# Substitutions in a minibinder against phage baseplate assembly protein V

The target is phage baseplate assembly protein V from Moraxellaceae.

Target sequence: MNYTHNNLSATLQFGEVGQIDPKSHKVKVIFNALGGMISDWLPVISMGAGGNQFYALPDVGETCVCLMNASGDGGVVLGVIYNDKDTTPTDNGELWIKRFSNNTIISHNRQNGQIIVETSGDVLIKSAKQVKLDTPITECTGDMNVAGSVRAGNDVIANGTSLKKHTHGGVAAGNSRTDMP

Starting binder sequence: MTLPVRLHFRALNRVLAQPAHKRTLRRNLRNFTEIVEAERGKMTGEDLAEYERIKARARAAIAAAPND

In silico complex, binder last:
């Protein structure tokens, strides 16, 4: 009896993601090179599944790389690959980038140090302690709603009128007080 | 026809174009039916007619196929 190679058991297979289960982080894979065979639910590999958890499923139609057992009824999806249909988000190897189908981008360019967060959706920043912006200039193109206080170390200017330096015309003596300029 | 449905039509047609065991045929037909029924509202009358034709082919193939 020969035991040398008959326990083998994983084969490298390329397939297409046919169906997704978000709850279990699993997919079913179509193996066109194996006559169109469709797998059972296969786990998709993650960089962490315990204390640190990473969650990112491929889309239906992406080309995936699998390790399948010898019977072909079980295995694991190792990941997905780019191809002529699913092309890369950049041709610049200096980028670390995540591009989402709604055109949200999170990137870093190591050539110039630029970080981009761009989305057509909301951005939420929540910290139980502090958010610090340590930069010479902060620009906000829209409105600001501040539930607490604003403390400015120099001046606040509204449409050319300086809080620090402004005056009021047409005032008359009365019992009311204004805030200090 | 949506991408999931197109992929599953292609897969089932491929399975039906070659010898296959009952287990393979049943698995492919089950997955095919599940996907198409989830998308029925997005299919044209022509798509639905093709869907019924390929299901009939698959059932006949299952009846004729060997067990694995």

Every structure and binding outcome here is a prediction, and none has been measured.

Trial 1. Leu7→His/His8→Gln, in the binder's first helix, is predicted to weaken binding relative to the starting design, which serves as the reference until a variant outranks it. Leu7 lightly brushes a patch including target Ile30 and Val60, while His8 rests on target Gly18. The variant cannot be placed reliably. A polar histidine may suit this largely nonpolar patch poorly, but either substitution could be responsible.

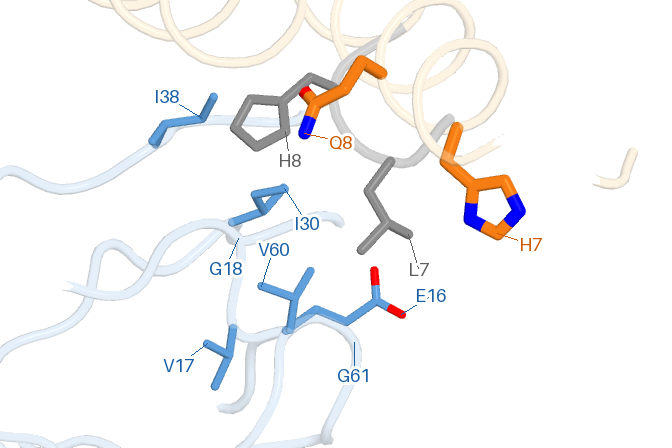
Leu7→His/His8→Gln overlaid on the reference pose, with old side chains gray, new ones orange and target residues, including Gly18, Ile30 and Val60, blue. In every panel, a dashed line is a polar contact in that particular model; some don't hold up in repeat predictions, and the text doesn't count them.

Trial 2. Ala11→Asn, further along the first helix, is expected to hurt. The alanine methyl nestles against target Ile30 and Ile38, and with asparagine no dependable complex emerges. Space between these hydrophobic residues is probably too tight for a larger side chain.

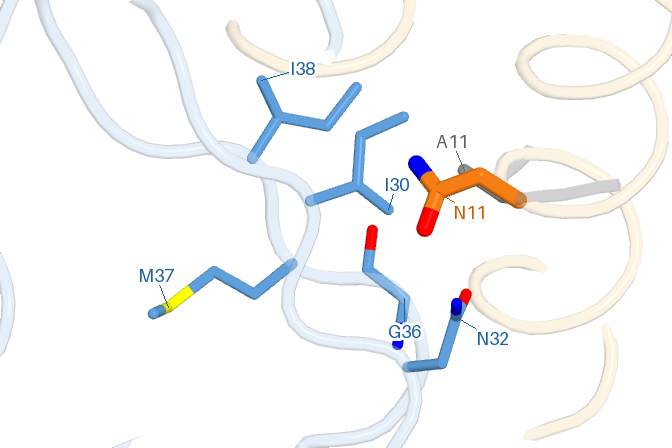
Ala11→Asn overlaid on the reference pose near target Ile30 and Ile38.

Trial 3. Arg27→Trp, in the second helix, is strongly favored by the calculation. Arginine only grazes the target, whereas tryptophan lies against target Asp40 and hydrogen-bonds to the backbone of target Ile38, a bond that binder Asn28 gives up. The rigid indole may help by combining a broad surface with a hydrogen-bond donor. This variant becomes the reference.

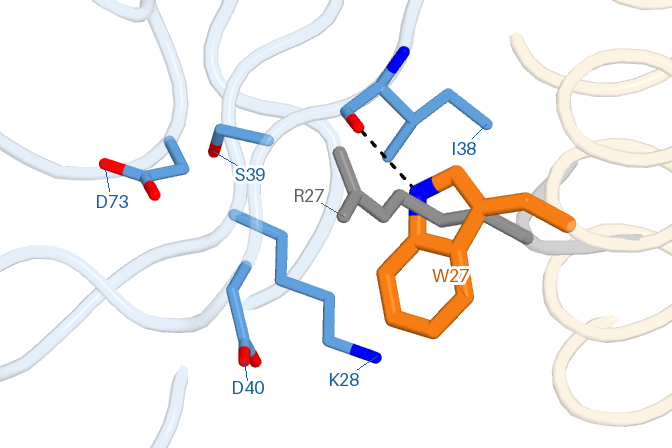
Arg27→Trp beside target Ile38, Ser39 and Asp40.

Trial 4. With Arg10→Pro/Val15→Leu, the modelled interaction gets much weaker. In the reference, Arg10 forms a salt bridge with target Glu16, and Val15 touches target Gly36 while bonding backbone to backbone with target Gly35. The variant's placement is uncertain. Proline removes the charge and may distort the first helix, though leucine could also contribute.

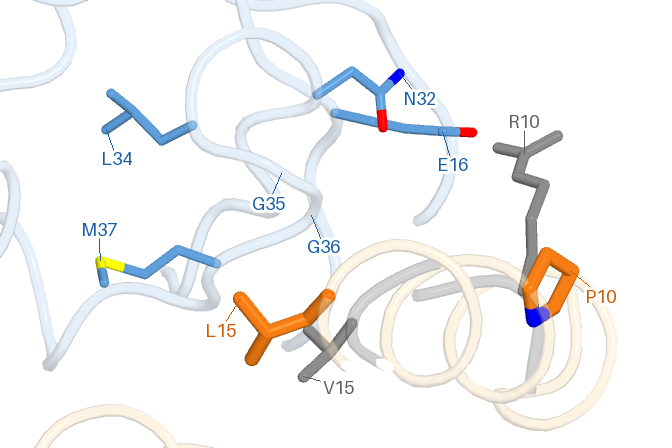
Arg10→Pro/Val15→Leu with target Glu16, Gly35 and Gly36.

Trial 5. Leu7→Met/Arg14→Lys is predicted to strengthen binding. The flexible methionine settles against target Glu16, Ile30, Val60 and Gly61, which leucine only skims. Lys14 keeps arginine's contact with target Asn32 and adds Gly35 and Gly36, while binder Trp27 now reaches target Lys28. Neither substitution can be credited alone, and both enter the reference.

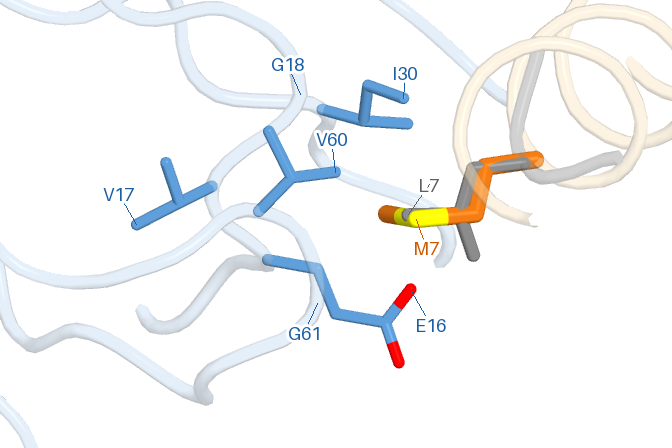
Leu7→Met among target Glu16, Ile30, Val60 and Gly61.

Trial 6. Leu3→Phe/Ala11→Leu is heavily disfavored by the calculation. Leu3, early in the first helix, sits loosely by target Val60 and Gly61, and Ala11 fits against target Ile30 and Gly36. No convincing arrangement is found for the variant. Crowding at position 11 would agree with trial 2, although the phenylalanine's role is unknown.

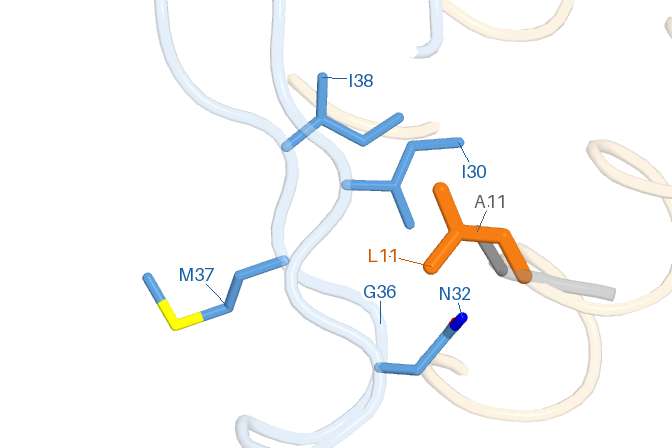
Ala11→Leu overlaid on the reference pose near target Ile30, Gly36 and Ile38.

Trial 7. Met7→Arg/His8→Gln is expected to hurt considerably. Met7 covers the patch around target Ile30 and Val60, and His8 leans on target Gly18 and Ile30. Burying a charge there could be costly even with target Glu16 nearby, but the variant gives no trustworthy structure, and glutamine may share the blame.

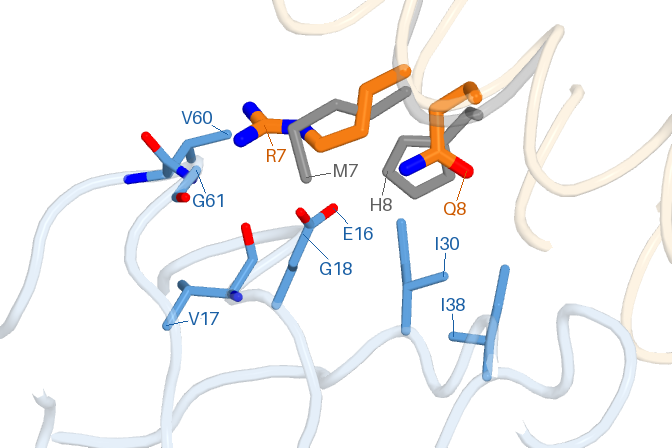
Met7→Arg/His8→Gln overlaid on the reference pose near target Gly18, Ile30 and Val60.

Trial 8. His8→Ile/Asn31→Gln, one substitution in each helix, is predicted to weaken binding sharply. His8 contacts target Gly18 and Ile30, while Asn31 hydrogen-bonds to target Lys28 and rests on target Ile38. The new contacts cannot be assigned. Glutamine's extra methylene might misplace the amide, or the branched isoleucine might fit poorly against the target strands.

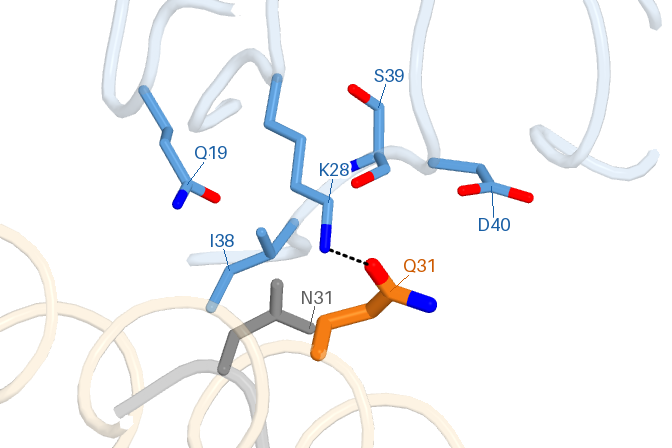
Asn31→Gln beside target Lys28 and Ile38.

Trial 9. Lys14→Arg/Ile35→Tyr makes the modelled interaction far weaker. Lys14 lies along target Asn32, Gly35 and Gly36, and Ile35, in the second helix, meets target Gln19. The variant does not dock convincingly. Because earlier references accommodate Arg14, the bulky tyrosine is the likelier cause, though it is not tested alone.

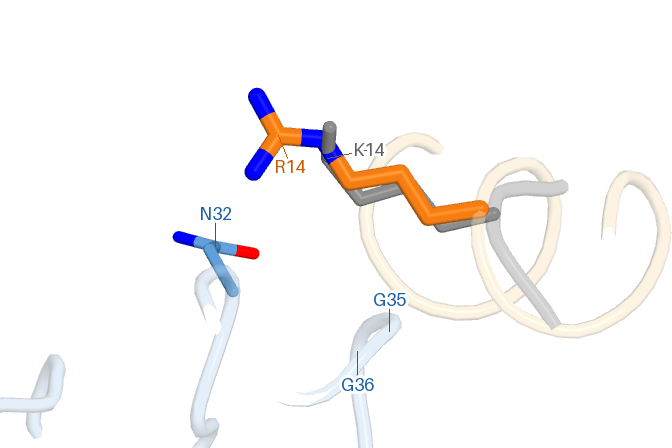
Lys14→Arg with target Asn32, Gly35 and Gly36.

Trial 10. Trp27→Arg is disfavored by the calculation. Arginine still touches target Ile38 and Ser39, but loses tryptophan's backbone hydrogen bond and its packing against target Lys28 and Asp40. Binder Arg27 and Arg23 both form salt bridges with target Asp73, and binder Asn28 regains its bond to target Ile38. These gains apparently fall short of replacing the indole, perhaps because water competes for surface charges.

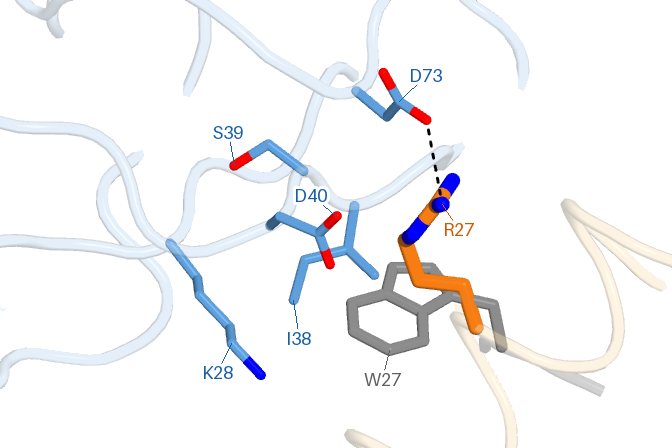
Trp27→Arg among target Lys28, Ile38, Asp40 and Asp73.

Trial 11. Met7→Arg/Glu34→Trp is expected to hurt badly. Met7 occupies the patch at target Ile30 and Val60, whereas Glu34, in the second helix, has only glancing contact with target Gln19 and Lys28. No reliable complex is obtained. The recurrence of Arg7 suggests that charge is unwelcome there, although a large indole at position 34 could carry its own cost.

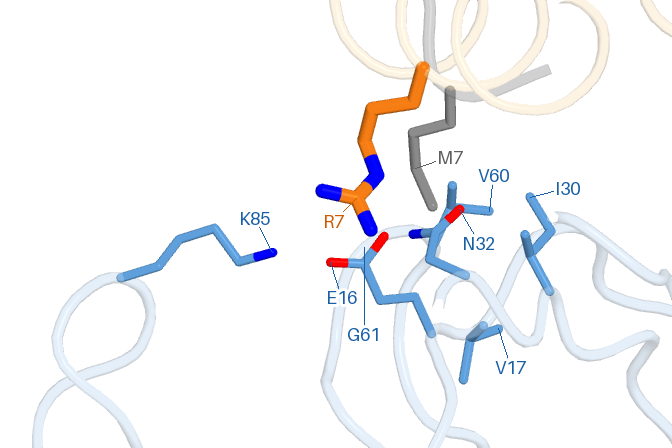
Met7→Arg overlaid on the reference pose near target Glu16, Ile30 and Val60.

Trial 12. Arg10→His/Asn28→Ile is predicted to weaken binding greatly. Arg10 pairs with target Glu16, and Asn28 touches target Ile38 while hydrogen-bonding to the backbone of target Gly36. The variant's geometry is unresolved, but chemistry suggests two possible losses: histidine is shorter and mostly neutral, and isoleucine's side chain cannot form hydrogen bonds.

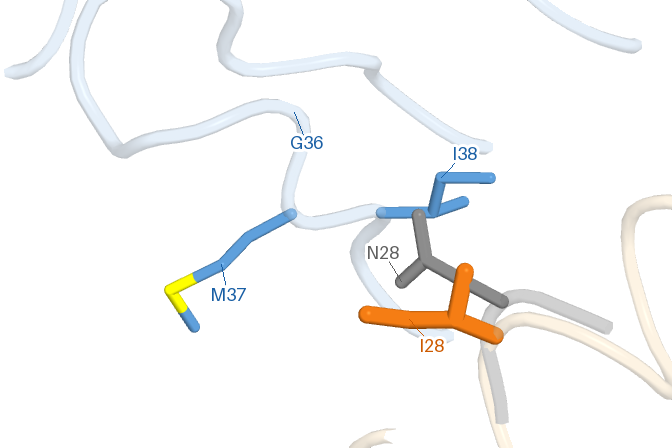
Asn28→Ile overlaid on the reference pose near target Gly36, Met37 and Ile38.

Trial 13. The calculation strongly disfavors Gln18→Met/Asn31→His. Gln18, in the loop between the binder's helices, hydrogen-bonds to the backbone of target Gly35, and Asn31 bonds to target Lys28. Replacing both amides plausibly disrupts these links, though no dependable model shows what takes their place.

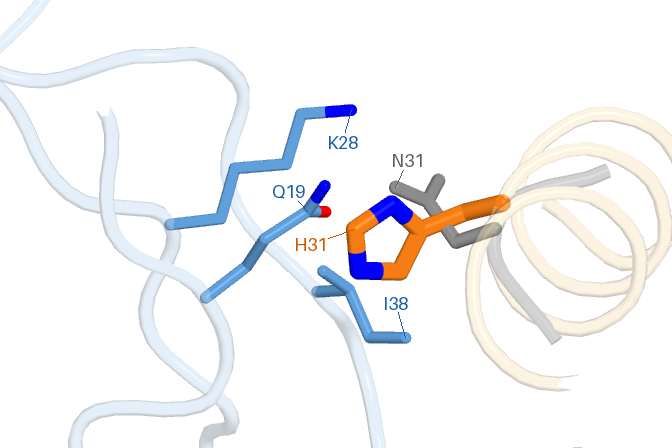
Asn31→His overlaid on the reference pose near target Gln19, Lys28 and Ile38.

Trial 14. With Val15→Leu/Glu34→Tyr, the modelled interaction gets much weaker. Val15 lies close against target Gly35 and Gly36, while Glu34 scarcely reaches target Gln19 and Lys28. The variant has no well-defined placement. Leu15 also appears in trial 4, so its extra length may disturb the backbone pairing with target Gly35, but neither trial isolates it.

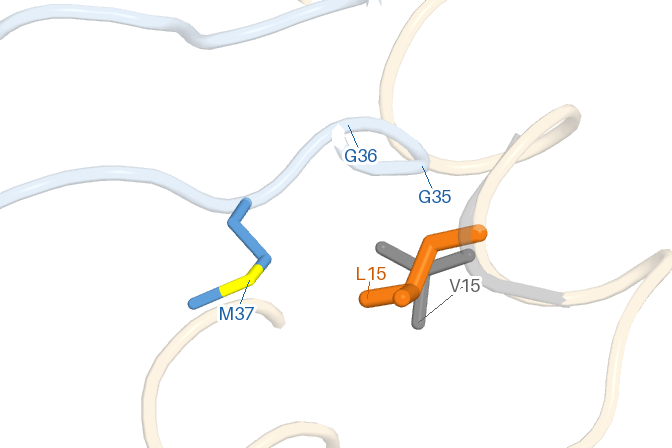
Val15→Leu overlaid on the reference pose near target Gly35, Gly36 and Met37.

Trial 15. Met7→Leu/His8→Ala is expected to help. Both positions loosen their hold, with Leu7 skimming methionine's patch and Ala8 just brushing target Ile30. Elsewhere, binder Leu3 gains packing on target Val60, and Ala11 on target Ile38. Lys14 trades packing on target Asn32 for a hydrogen bond to its backbone, and Trp27 leaves target Lys28. The pair may let the first helix seat better, and it passes into the reference.

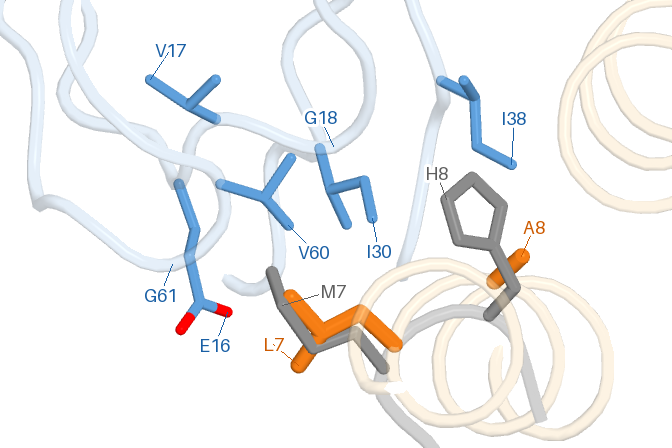
Met7→Leu/His8→Ala with target Gly18, Ile30 and Val60.

Trial 16. Asn28→Lys is predicted to weaken binding severely. In the current reference, Asn28 lies against target Met37 and hydrogen-bonds to the backbone of target Ile38. The lysine variant yields no credible complex, probably because a long, charged side chain cannot reproduce the close fit of a short amide.

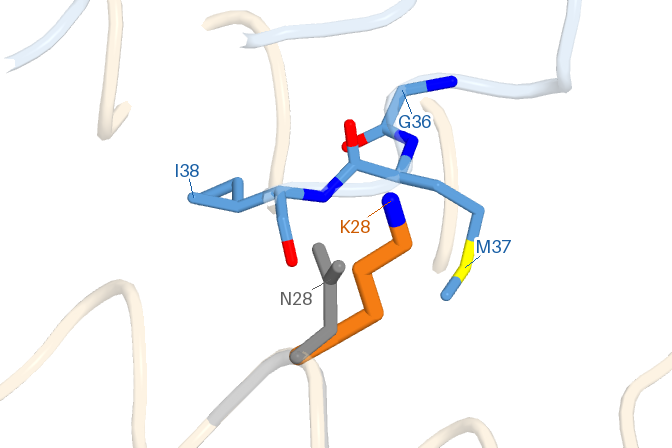
Asn28→Lys overlaid on the reference pose near target Met37 and Ile38.

Trial 17. With Ala20→Leu/Trp27→Arg, the modelled interaction gets stronger. In the binder's loop, Ala20 has no lasting target contact, but leucine reaches the hydrophobic target Met37. Arg27 retains only target Asp73, giving up tryptophan's contacts with Met37, Ile38 and Asp40. Binder Asn31 gains packing on target Lys28 and bonds to the backbones of target Ile38 and Ser39, while Lys14 loses target Gly35. Since Trp27→Arg alone is disfavored in trial 10, Leu20 plausibly supplies the gain, though the backgrounds differ. Both substitutions join the reference.

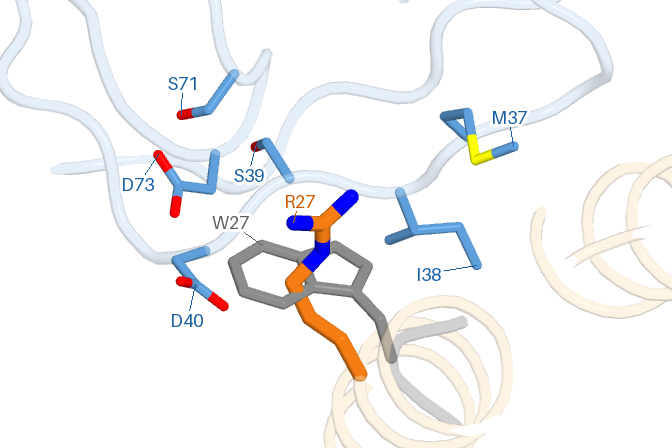
Trp27→Arg beside target Met37, Ile38, Asp40 and Asp73.

Trial 18. Leu7→Phe is disfavored by the calculation. The ring presses on target Glu16 and Gly61, where leucine makes only light contact, and binder Lys14 recovers target Gly35. These added contacts do not explain the result, though a rigid ring may suit this patch less well than an aliphatic chain.

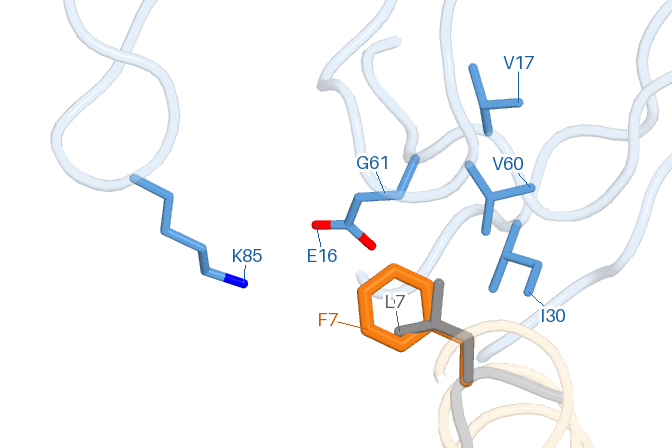
Leu7→Phe among target Glu16, Val60 and Gly61.

The best design is that of trial 17. It differs from the start by His8→Ala/Arg14→Lys/Ala20→Leu and is predicted to bind far more strongly, with a confidently modelled interface.

Final binder sequence: MTLPVRLAFRALNKVLAQPLHKRTLRRNLRNFTEIVEAERGKMTGEDLAEYERIKARARAAIAAAPND

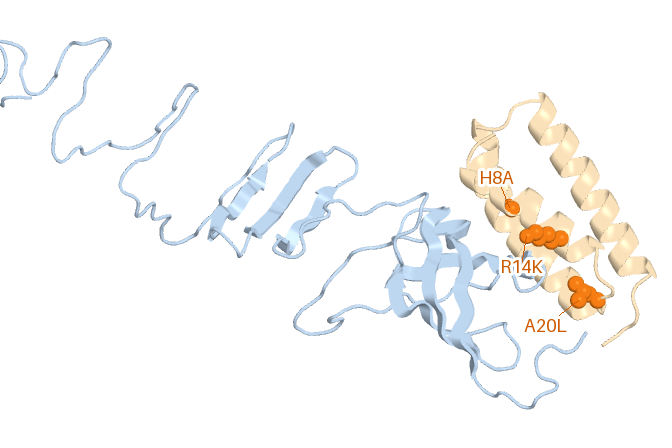
The final complex, with the target pale blue, the binder pale orange and the side chains of His8→Ala/Arg14→Lys/Ala20→Leu as orange spheres.

Along the binder's first helix, the predictions favor modestly sized nonpolar side chains: Leu3 and Pro4 on target Val60, Leu7 together with Ala8, and a small Ala11 against target Ile30 and Ile38. Arg10 supplies a positive charge for target Glu16. Lys14, Val15 and Gln18 hold target Gly35 and Gly36 through packing and hydrogen bonds to the backbone, while Leu20 and Thr24 cover target Met37.

Along the second helix, they favor short amides at Asn28 and Asn31, which bond to the target backbone around Ile38. Binder Arg30 and Glu34 complement the charges of target Asp40 and Lys28, and Ile35 rests on target Gln19 and Lys28. At position 27, tryptophan is preferred when compared alone, although the best design carries arginine alongside Leu20.

The clearest substitutions to avoid are Leu7→Phe, Ala11→Asn and Asn28→Lys, each disfavored by itself. Paired trials also argue, less directly, against polar or charged residues at position 7, extra bulk at 11, 15 or 35, aromatic rings at 34, and replacing Arg10, Gln18 or Asn31.